# Fitting a nanobody to the helix-and-loop face of a DUF4160 protein

The chemical problem at this site was how to cover a few greasy side chains surrounded by charge. The target, a bacterial DUF4160 domain-containing protein, offered a glutamate-rich helix beside a strand and loop carrying lysines and an aspartate. Burying hydrocarbon is generally favourable, but stripping water from the neighbouring charges has a cost.

Every structure and binding effect described here was computed rather than measured.

Target sequence: MVLGFNHNVRYRDEIFHVQTEDSGIDHPHFITLLFKGGVILCSKKTSYADILKTENLHAVVEELMKEQHKEMMRRLKSGEFDDRAFPSGKTL

Starting nanobody: DVQLVESGGGLVQAGGSLRLSCAASGFTFSDHFMYWGRQAPGKGREWVSGILPYSGFAYYASSVKGRFTISRDNAKNTLYLQMNNLKPEDTALYYCATNDEGSYTYLSELKYWGQGTQVTVSS

This is the structural model for those sequences.
Amino acid sequence: MVLGFNHNVRYRDEIFHVQTEDSGIDHPHFITLLFKGGVILCSKKTSYADILKTENLHAVVEELMKEQHKEMMRRLKSGEFDDRAFPSGKTL
Amino acid sequence: DVQLVESGGGLVQAGGSLRLSCAASGFTFSDHFMYWGRQAPGKGREWVSGILPYSGFAYYASSVKGRFTISRDNAKNTLYLQMNNLKPEDTALYYCATNDEGSYTYLSELKYWGQGTQVTVSS
Repeated sequence: MVLGFNHNVRYRDEIFHVQTEDSGIDHPHFITLLFKGGVILCSKKTSYADILKTENLHAVVEELMKEQHKEMMRRLKSGEFDDRAFPSGKTL
Repeated sequence: DVQLVESGGGLVQAGGSLRLSCAASGFTFSDHFMYWGRQAPGKGREWVSGILPYSGFAYYASSVKGRFTISRDNAKNTLYLQMNNLKPEDTALYYCATNDEGSYTYLSELKYWGQGTQVTVSS
């Protein structure tokens, strides 16, 4: 079980929350969620069941989670969710 | 169009070394998670190693620990697998793989595979 990551991210003067959690070996996946004001804008679930026999699994999963967490922040800052995050009239 | 072309395979005696290359085109290589897999005669596909974009963090199947090293050269759009201390059980068709998004995914969900390069290790 890898400890999760949580980050408040300021984007276009609004606060978003990115959270990544490992579900552990019995359900070998981790999930990244992007929130605005309690509303989920995006989720990404990634299984690591195919690499359970990797050396240093805990460290590998941690690095995979970090990369997915950073990827979600990059997707937010690229404007991917602007239509849902800033309904019409907010692009001033 | 995505293309992955492996090279560097061959016949080698046990204890020997080979370096595999995977030439990539048709996508932004530096943004993609890259993988090596292999398939031995009469067996299913087996993952070997993966390497993250950006950080370059690499991970390996326990069966190849300490013997294989994955690396990438983003300037040449090329993925490498250095294989040392080869054993007869390493005999397989070796292939590189990626997906559309370039992020990590299940081995069974990888969309793009090379044709593979044969590695044969004699005793």

Each variant was compared with the parent sequence, meaning the best design so far, and its replacements were carried forward only if it ranked higher. All replacements were in the binder.

## 1. T105L and Y106F

Both positions lay in CDR3, with no assignable contacts because the starting design had no reliable pose. Compared with the parent sequence, the variant showed a predicted loss of affinity. Its placement was also uncertain, leaving no structural explanation.

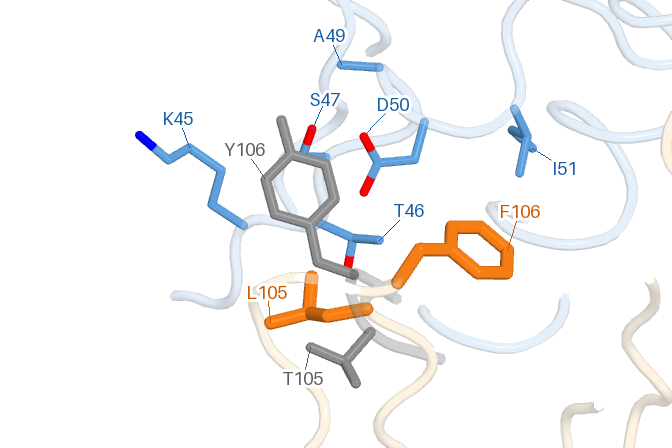
T105L and Y106F, with old side chains in gray, new ones in orange, and target residues including S47, A49 and D50 in blue. Only one of the repeated predictions is pictured each time, with dashes for its possible hydrogen bonds; the discussion ignores those that don't recur across predictions.

## 2. F57H

F57, in CDR2, likewise had no dependable partners. Histidine there yielded a looser binder in the prediction. The complex remained unsettled, so contacts could not account for the loss.

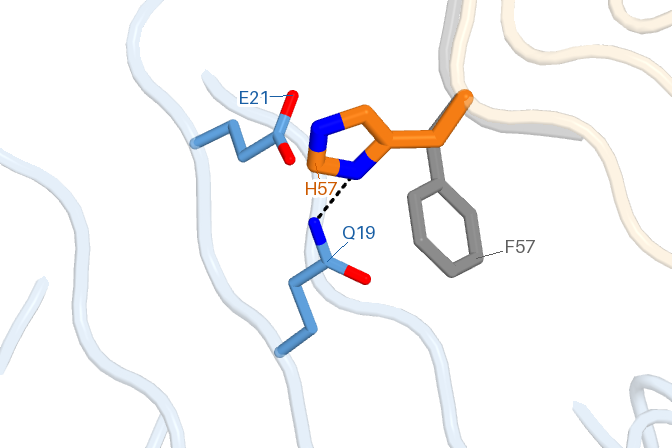
F57H with target Q19 and E21, the old binder laid onto the new pose.

## 3. L107N

The contacts of L107, in CDR3, were unknown. With asparagine, the modelled interaction was favoured, and this variant became the parent sequence. A credible pose emerged, with N107 resting against target D50 and hydrogen-bonding to it. That bond used the binder's backbone, so it did not by itself explain the side-chain preference.

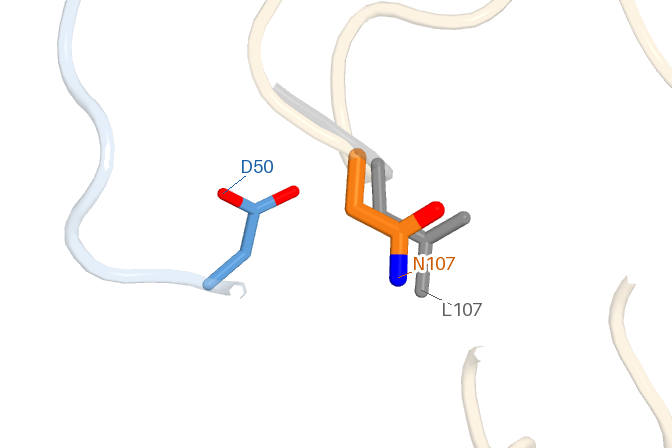
L107N beside target D50.

## 4. S103K

S103, in CDR3, hydrogen-bonded to target K44. Lysine weakened predicted affinity severely, and the binder could no longer be placed reliably. A long cationic side chain next to K44 probably brought repulsion, crowding or both.

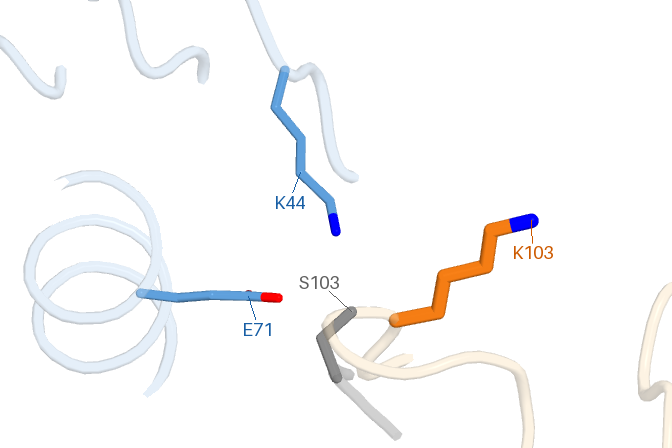
S103K with target K44 and E71.

## 5. E101G

E101, in CDR3, formed a salt bridge with target K44. With glycine, computed engagement intensified, and the replacement was kept. G101 only grazed target E71, while binder S103 switched its hydrogen bond from K44 to E71. Removing a carboxylate near the acidic helix, or letting the loop flex, may have been worth more than the salt bridge.

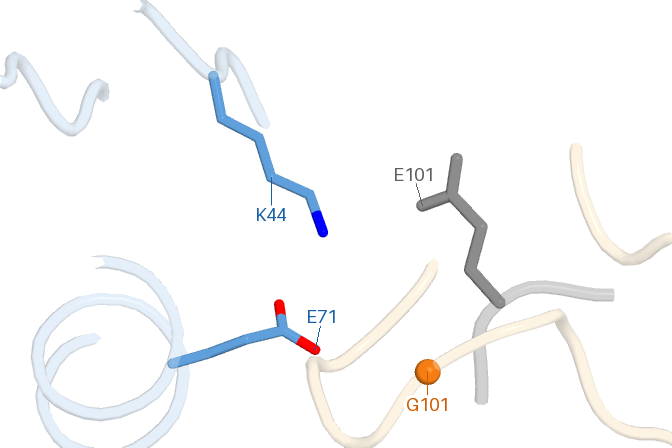
E101G with target K44 and E71.

## 6. Y106L and N107F

In CDR3, Y106 lay against target S47, A49 and D50, and N107 against D50. When both were replaced, modelled binding rose, giving a new parent sequence.

L106 still touched S47 and D50, and F107 kept both the packing and the backbone bond to D50, so that bond did not require asparagine. Elsewhere, binder F33 gained contact with target E67, while framework W47 lost its hydrogen bond to the D50 backbone. Neither replacement could be credited alone.

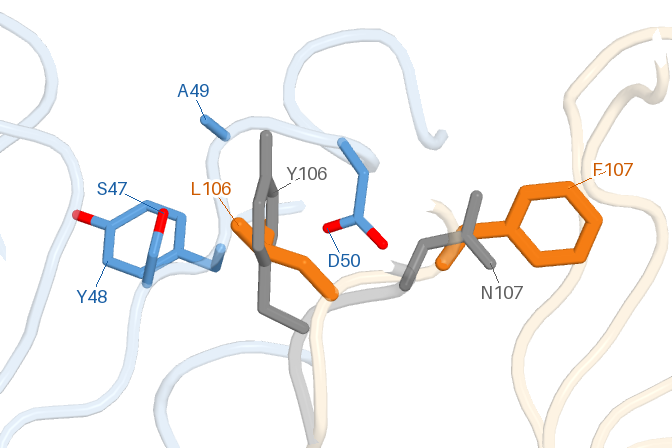
Y106L and N107F with target S47, Y48, A49 and D50.

## 7. F57N and L106K

F57 covered V60 and E63 on the target helix, and L106 met target S47 and D50. Relative to the parent sequence, this variant showed a large loss of predicted affinity. No trustworthy pose remained. Giving up hydrophobic packing in two loops at once was a plausible cause.

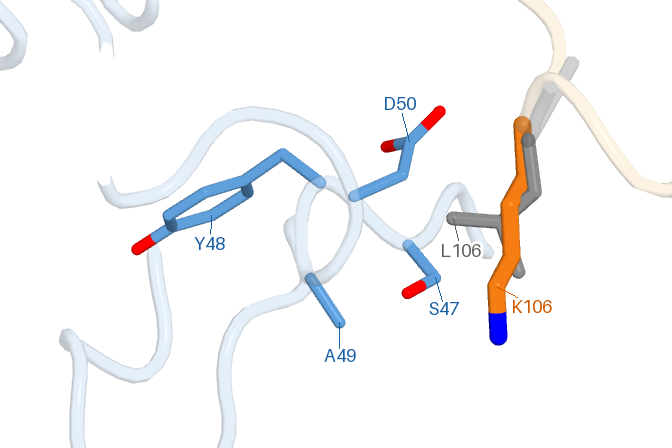
L106K with target S47, Y48, A49 and D50.

## 8. L52F

L52, in CDR2, sat against target E63, L64 and E67. Phenylalanine yielded a binder predicted to be looser. The ring reached the same residues and binder S103 regained its bond to target K44, but binder Y54 lost contact with E67. The extra bulk may have disturbed how CDR2 sat on the helix.

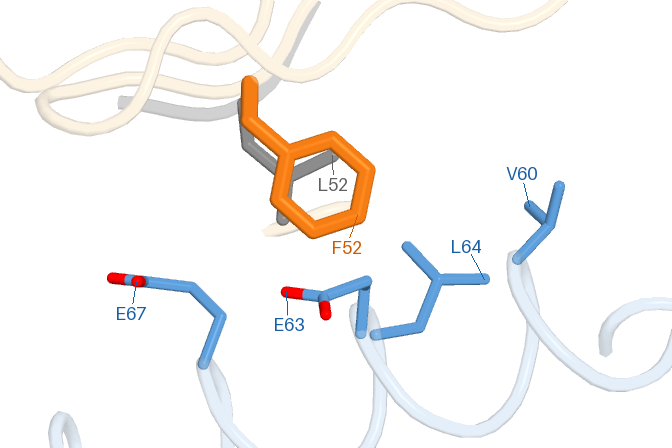
L52F with target V60, E63, L64 and E67.

## 9. L52H and L106I

L52 touched target E63, L64 and E67, while L106 touched target S47 and D50. Under this pair of replacements, the computed interaction was strongly disfavoured.

I106 kept the same partners. H52 hydrogen-bonded to E67 but let go of E63 and L64. Binder F33 and Y54 also came off E67, and Y54 off target R74, although binder S62 gained a bond to the backbone of target K53. The lost helix packing suggested position 52 as the cause, without isolating it.

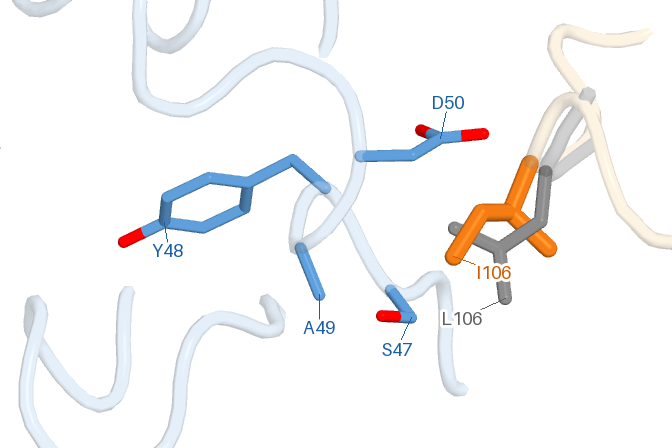
L106I with target S47, Y48, A49 and D50.

## 10. Y104R and L106D

Y104, in CDR3, packed against target T46 and L64 and hydrogen-bonded to D50, while L106 lay on S47 and D50. Together, the replacements weakened predicted affinity.

R104 kept the packing, bonded to the S47 backbone and formed a salt bridge with D50. However, D106 put a negative charge beside that same aspartate. This repulsion, or the loss of the aromatic ring, may have outweighed the new bonds.

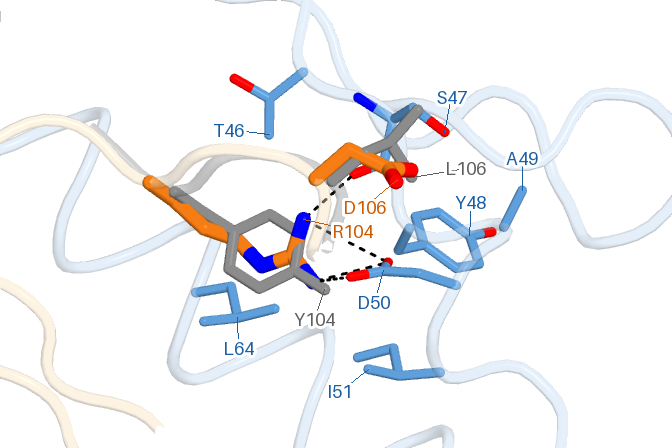
Y104R and L106D with target residues including T46, S47, D50 and L64.

## 11. F33L and L110A

F33, in CDR1, leaned on target L64 and E67, whereas L110, in CDR3, had no consistent target contact. Modelled engagement waned sharply.

L33 scarcely reached L64, and A110 still had no partner. Binder L52 slipped off L64 and F107 lost its packing against target D50, despite new contacts from binder Y59 and S62. The missing ring may have unsettled the interface, but L110 could also have been supporting the shape of CDR3.

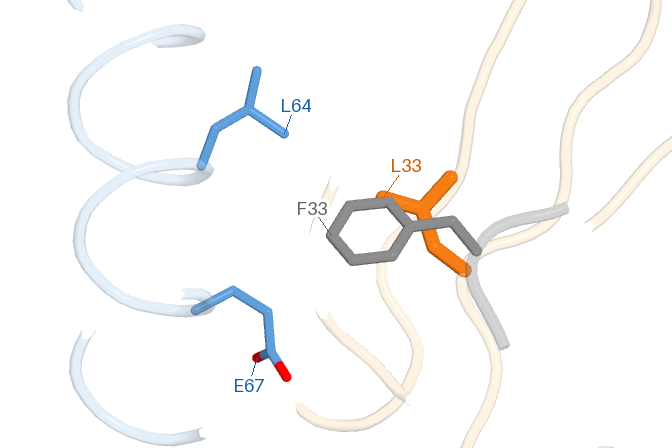
F33L with target L64 and E67.

## 12. L106Q

L106 rested on target S47 and D50. With glutamine, binding held about steady in the model, and the parent sequence stayed. Q106 kept both contacts and added a hydrogen bond to S47, which perhaps only repaid the cost of taking the amide out of water.

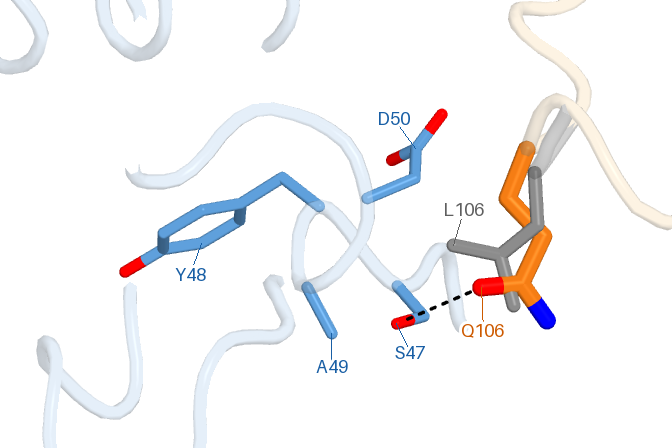
L106Q with target S47, Y48, A49 and D50.

## 13. F57V

F57 spanned target V60 and E63. Against the parent sequence, the valine variant showed a computed loss of affinity. V57 retained only E63, suggesting that it was too short to cover the hydrophobic V60.

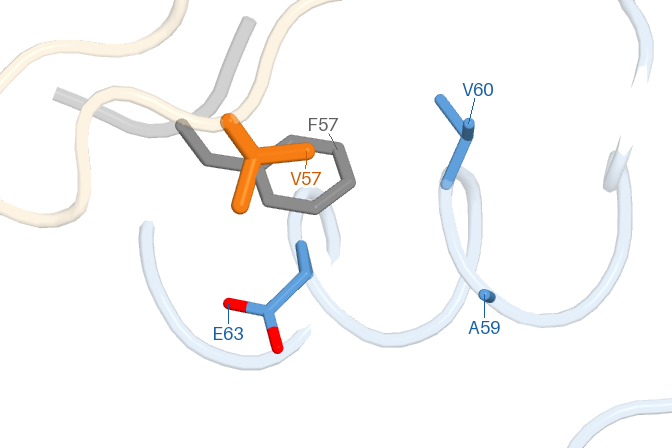
F57V with target A59, V60 and E63.

## 14. P53T and Y54W

In CDR2, both residues touched target E67, and Y54 also reached R74. Replacing them yielded a much looser binder in the prediction. T53 made no lasting contact, while W54 touched and hydrogen-bonded to E67 but lost R74. Either proline's rigidity or tyrosine's fit against the arginine could have been the important loss.

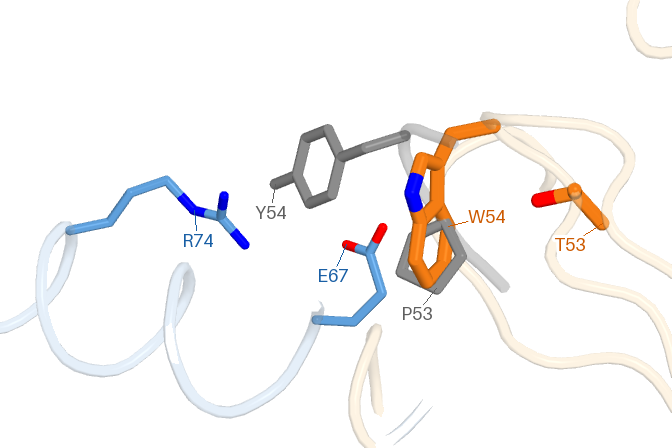
P53T and Y54W with target E67 and R74.

## 15. Y59E

Y59, in CDR2, covered target I51 and V60. With glutamate, the predicted interaction was heavily disfavoured, and no convincing pose survived. The likely reason was that a carboxylate had replaced a ring over hydrophobic side chains, close to an already acidic helix.

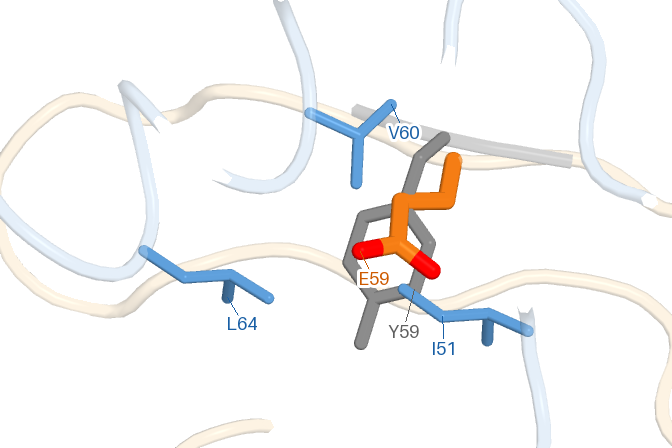
Y59E with target I51, V60 and L64.

## 16. L52Y

L52 nestled among target E63, L64 and E67. Tyrosine greatly weakened computed affinity and left the binder's placement uncertain. With phenylalanine also ranking below leucine, this position appeared to have little room for a ring, and the hydroxyl may have added a burial penalty.

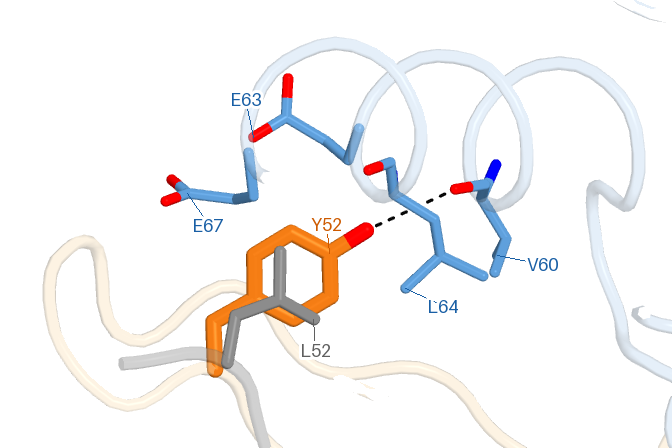
L52Y with target V60, E63, L64 and E67.

## 17. F33H and F57L

F33 contacted target L64 and E67, and F57 contacted V60 and E63. Predicted engagement persisted essentially unchanged, so neither replacement was kept.

H33 only brushed its partners, whereas L57 held both of its own and added target A59. Binder Y59 and Y104 picked up contacts as W47, Y54 and F107 shed some. Gains and losses may have cancelled.

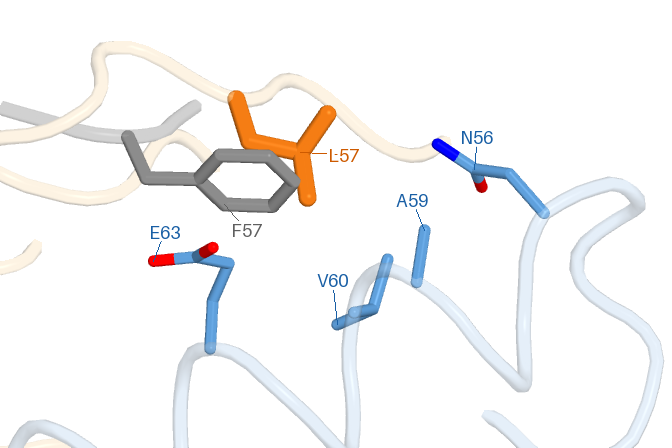
F57L with target N56, A59, V60 and E63.

## 18. G102H and L106Y

In CDR3, G102 hardly reached target E71, and L106 lay on target S47 and D50. Compared with the parent sequence, this variant showed a predicted gain in affinity, and both replacements were kept.

H102 packed against E71 and hydrogen-bonded to it, while the restored Y106 covered target A49 as well as S47 and D50. Either added contact could have helped, and their effects were not separated.

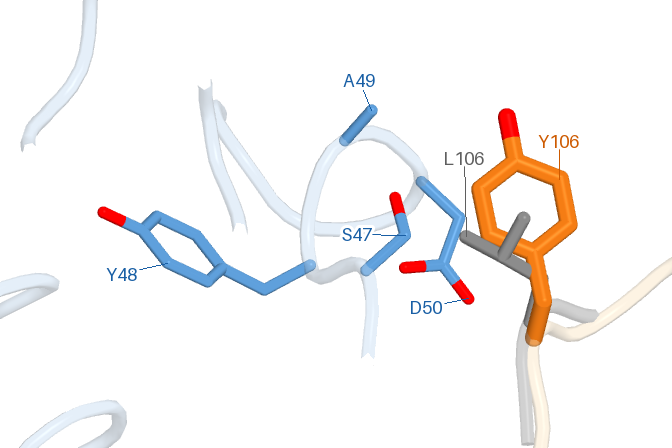
L106Y with target S47, Y48, A49 and D50.

## The best design and what the predictions favoured

Variant 18 was the best overall. It carried E101G, G102H and L107F relative to the start and ranked far above it, although its predicted interface was only moderately confident.

Final nanobody: DVQLVESGGGLVQAGGSLRLSCAASGFTFSDHFMYWGRQAPGKGREWVSGILPYSGFAYYASSVKGRFTISRDNAKNTLYLQMNNLKPEDTALYYCATNDGHSYTYFSELKYWGQGTQVTVSS

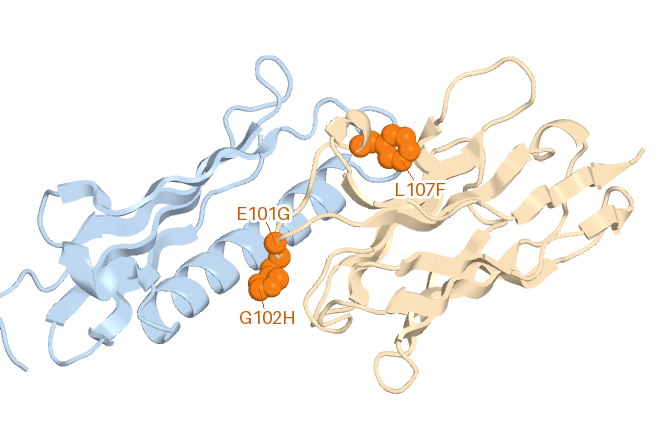
The final complex, with the target in pale blue, the binder in pale orange and side chains that differ from the start as orange spheres.

Along the target helix, the predictions favoured closely fitted hydrophobic and aromatic side chains. Binder F33 and L52 covered target L64, binder F57 and Y59 covered V60, and binder P53 and Y54 lay against E67, with Y54 extending to R74. Position 52 did best with leucine, while 57 seemed to need a nonpolar side chain longer than valine.

On the target loop, D50 was the hub, hydrogen-bonding with binder Y104, W47 and the backbone of F107. The binder framework added a bond from the Y60 backbone to target T54 and a salt bridge from K65 to target E55. Binder position 106 accepted uncharged leucine, glutamine or tyrosine. Near target E71, the preferred binder combination was glycine at 101, a hydrogen-bonding histidine at 102 and a small serine at 103.

The predictions argued against rings at binder position 52, glutamate at 59 or 101, and lysine at 103. Less certainly, since the evidence came from paired replacements, they also disfavoured charge at 106 and changes to P53 and Y54. Overall, they favoured preserving the packing on the helix over trading it for an extra hydrogen bond.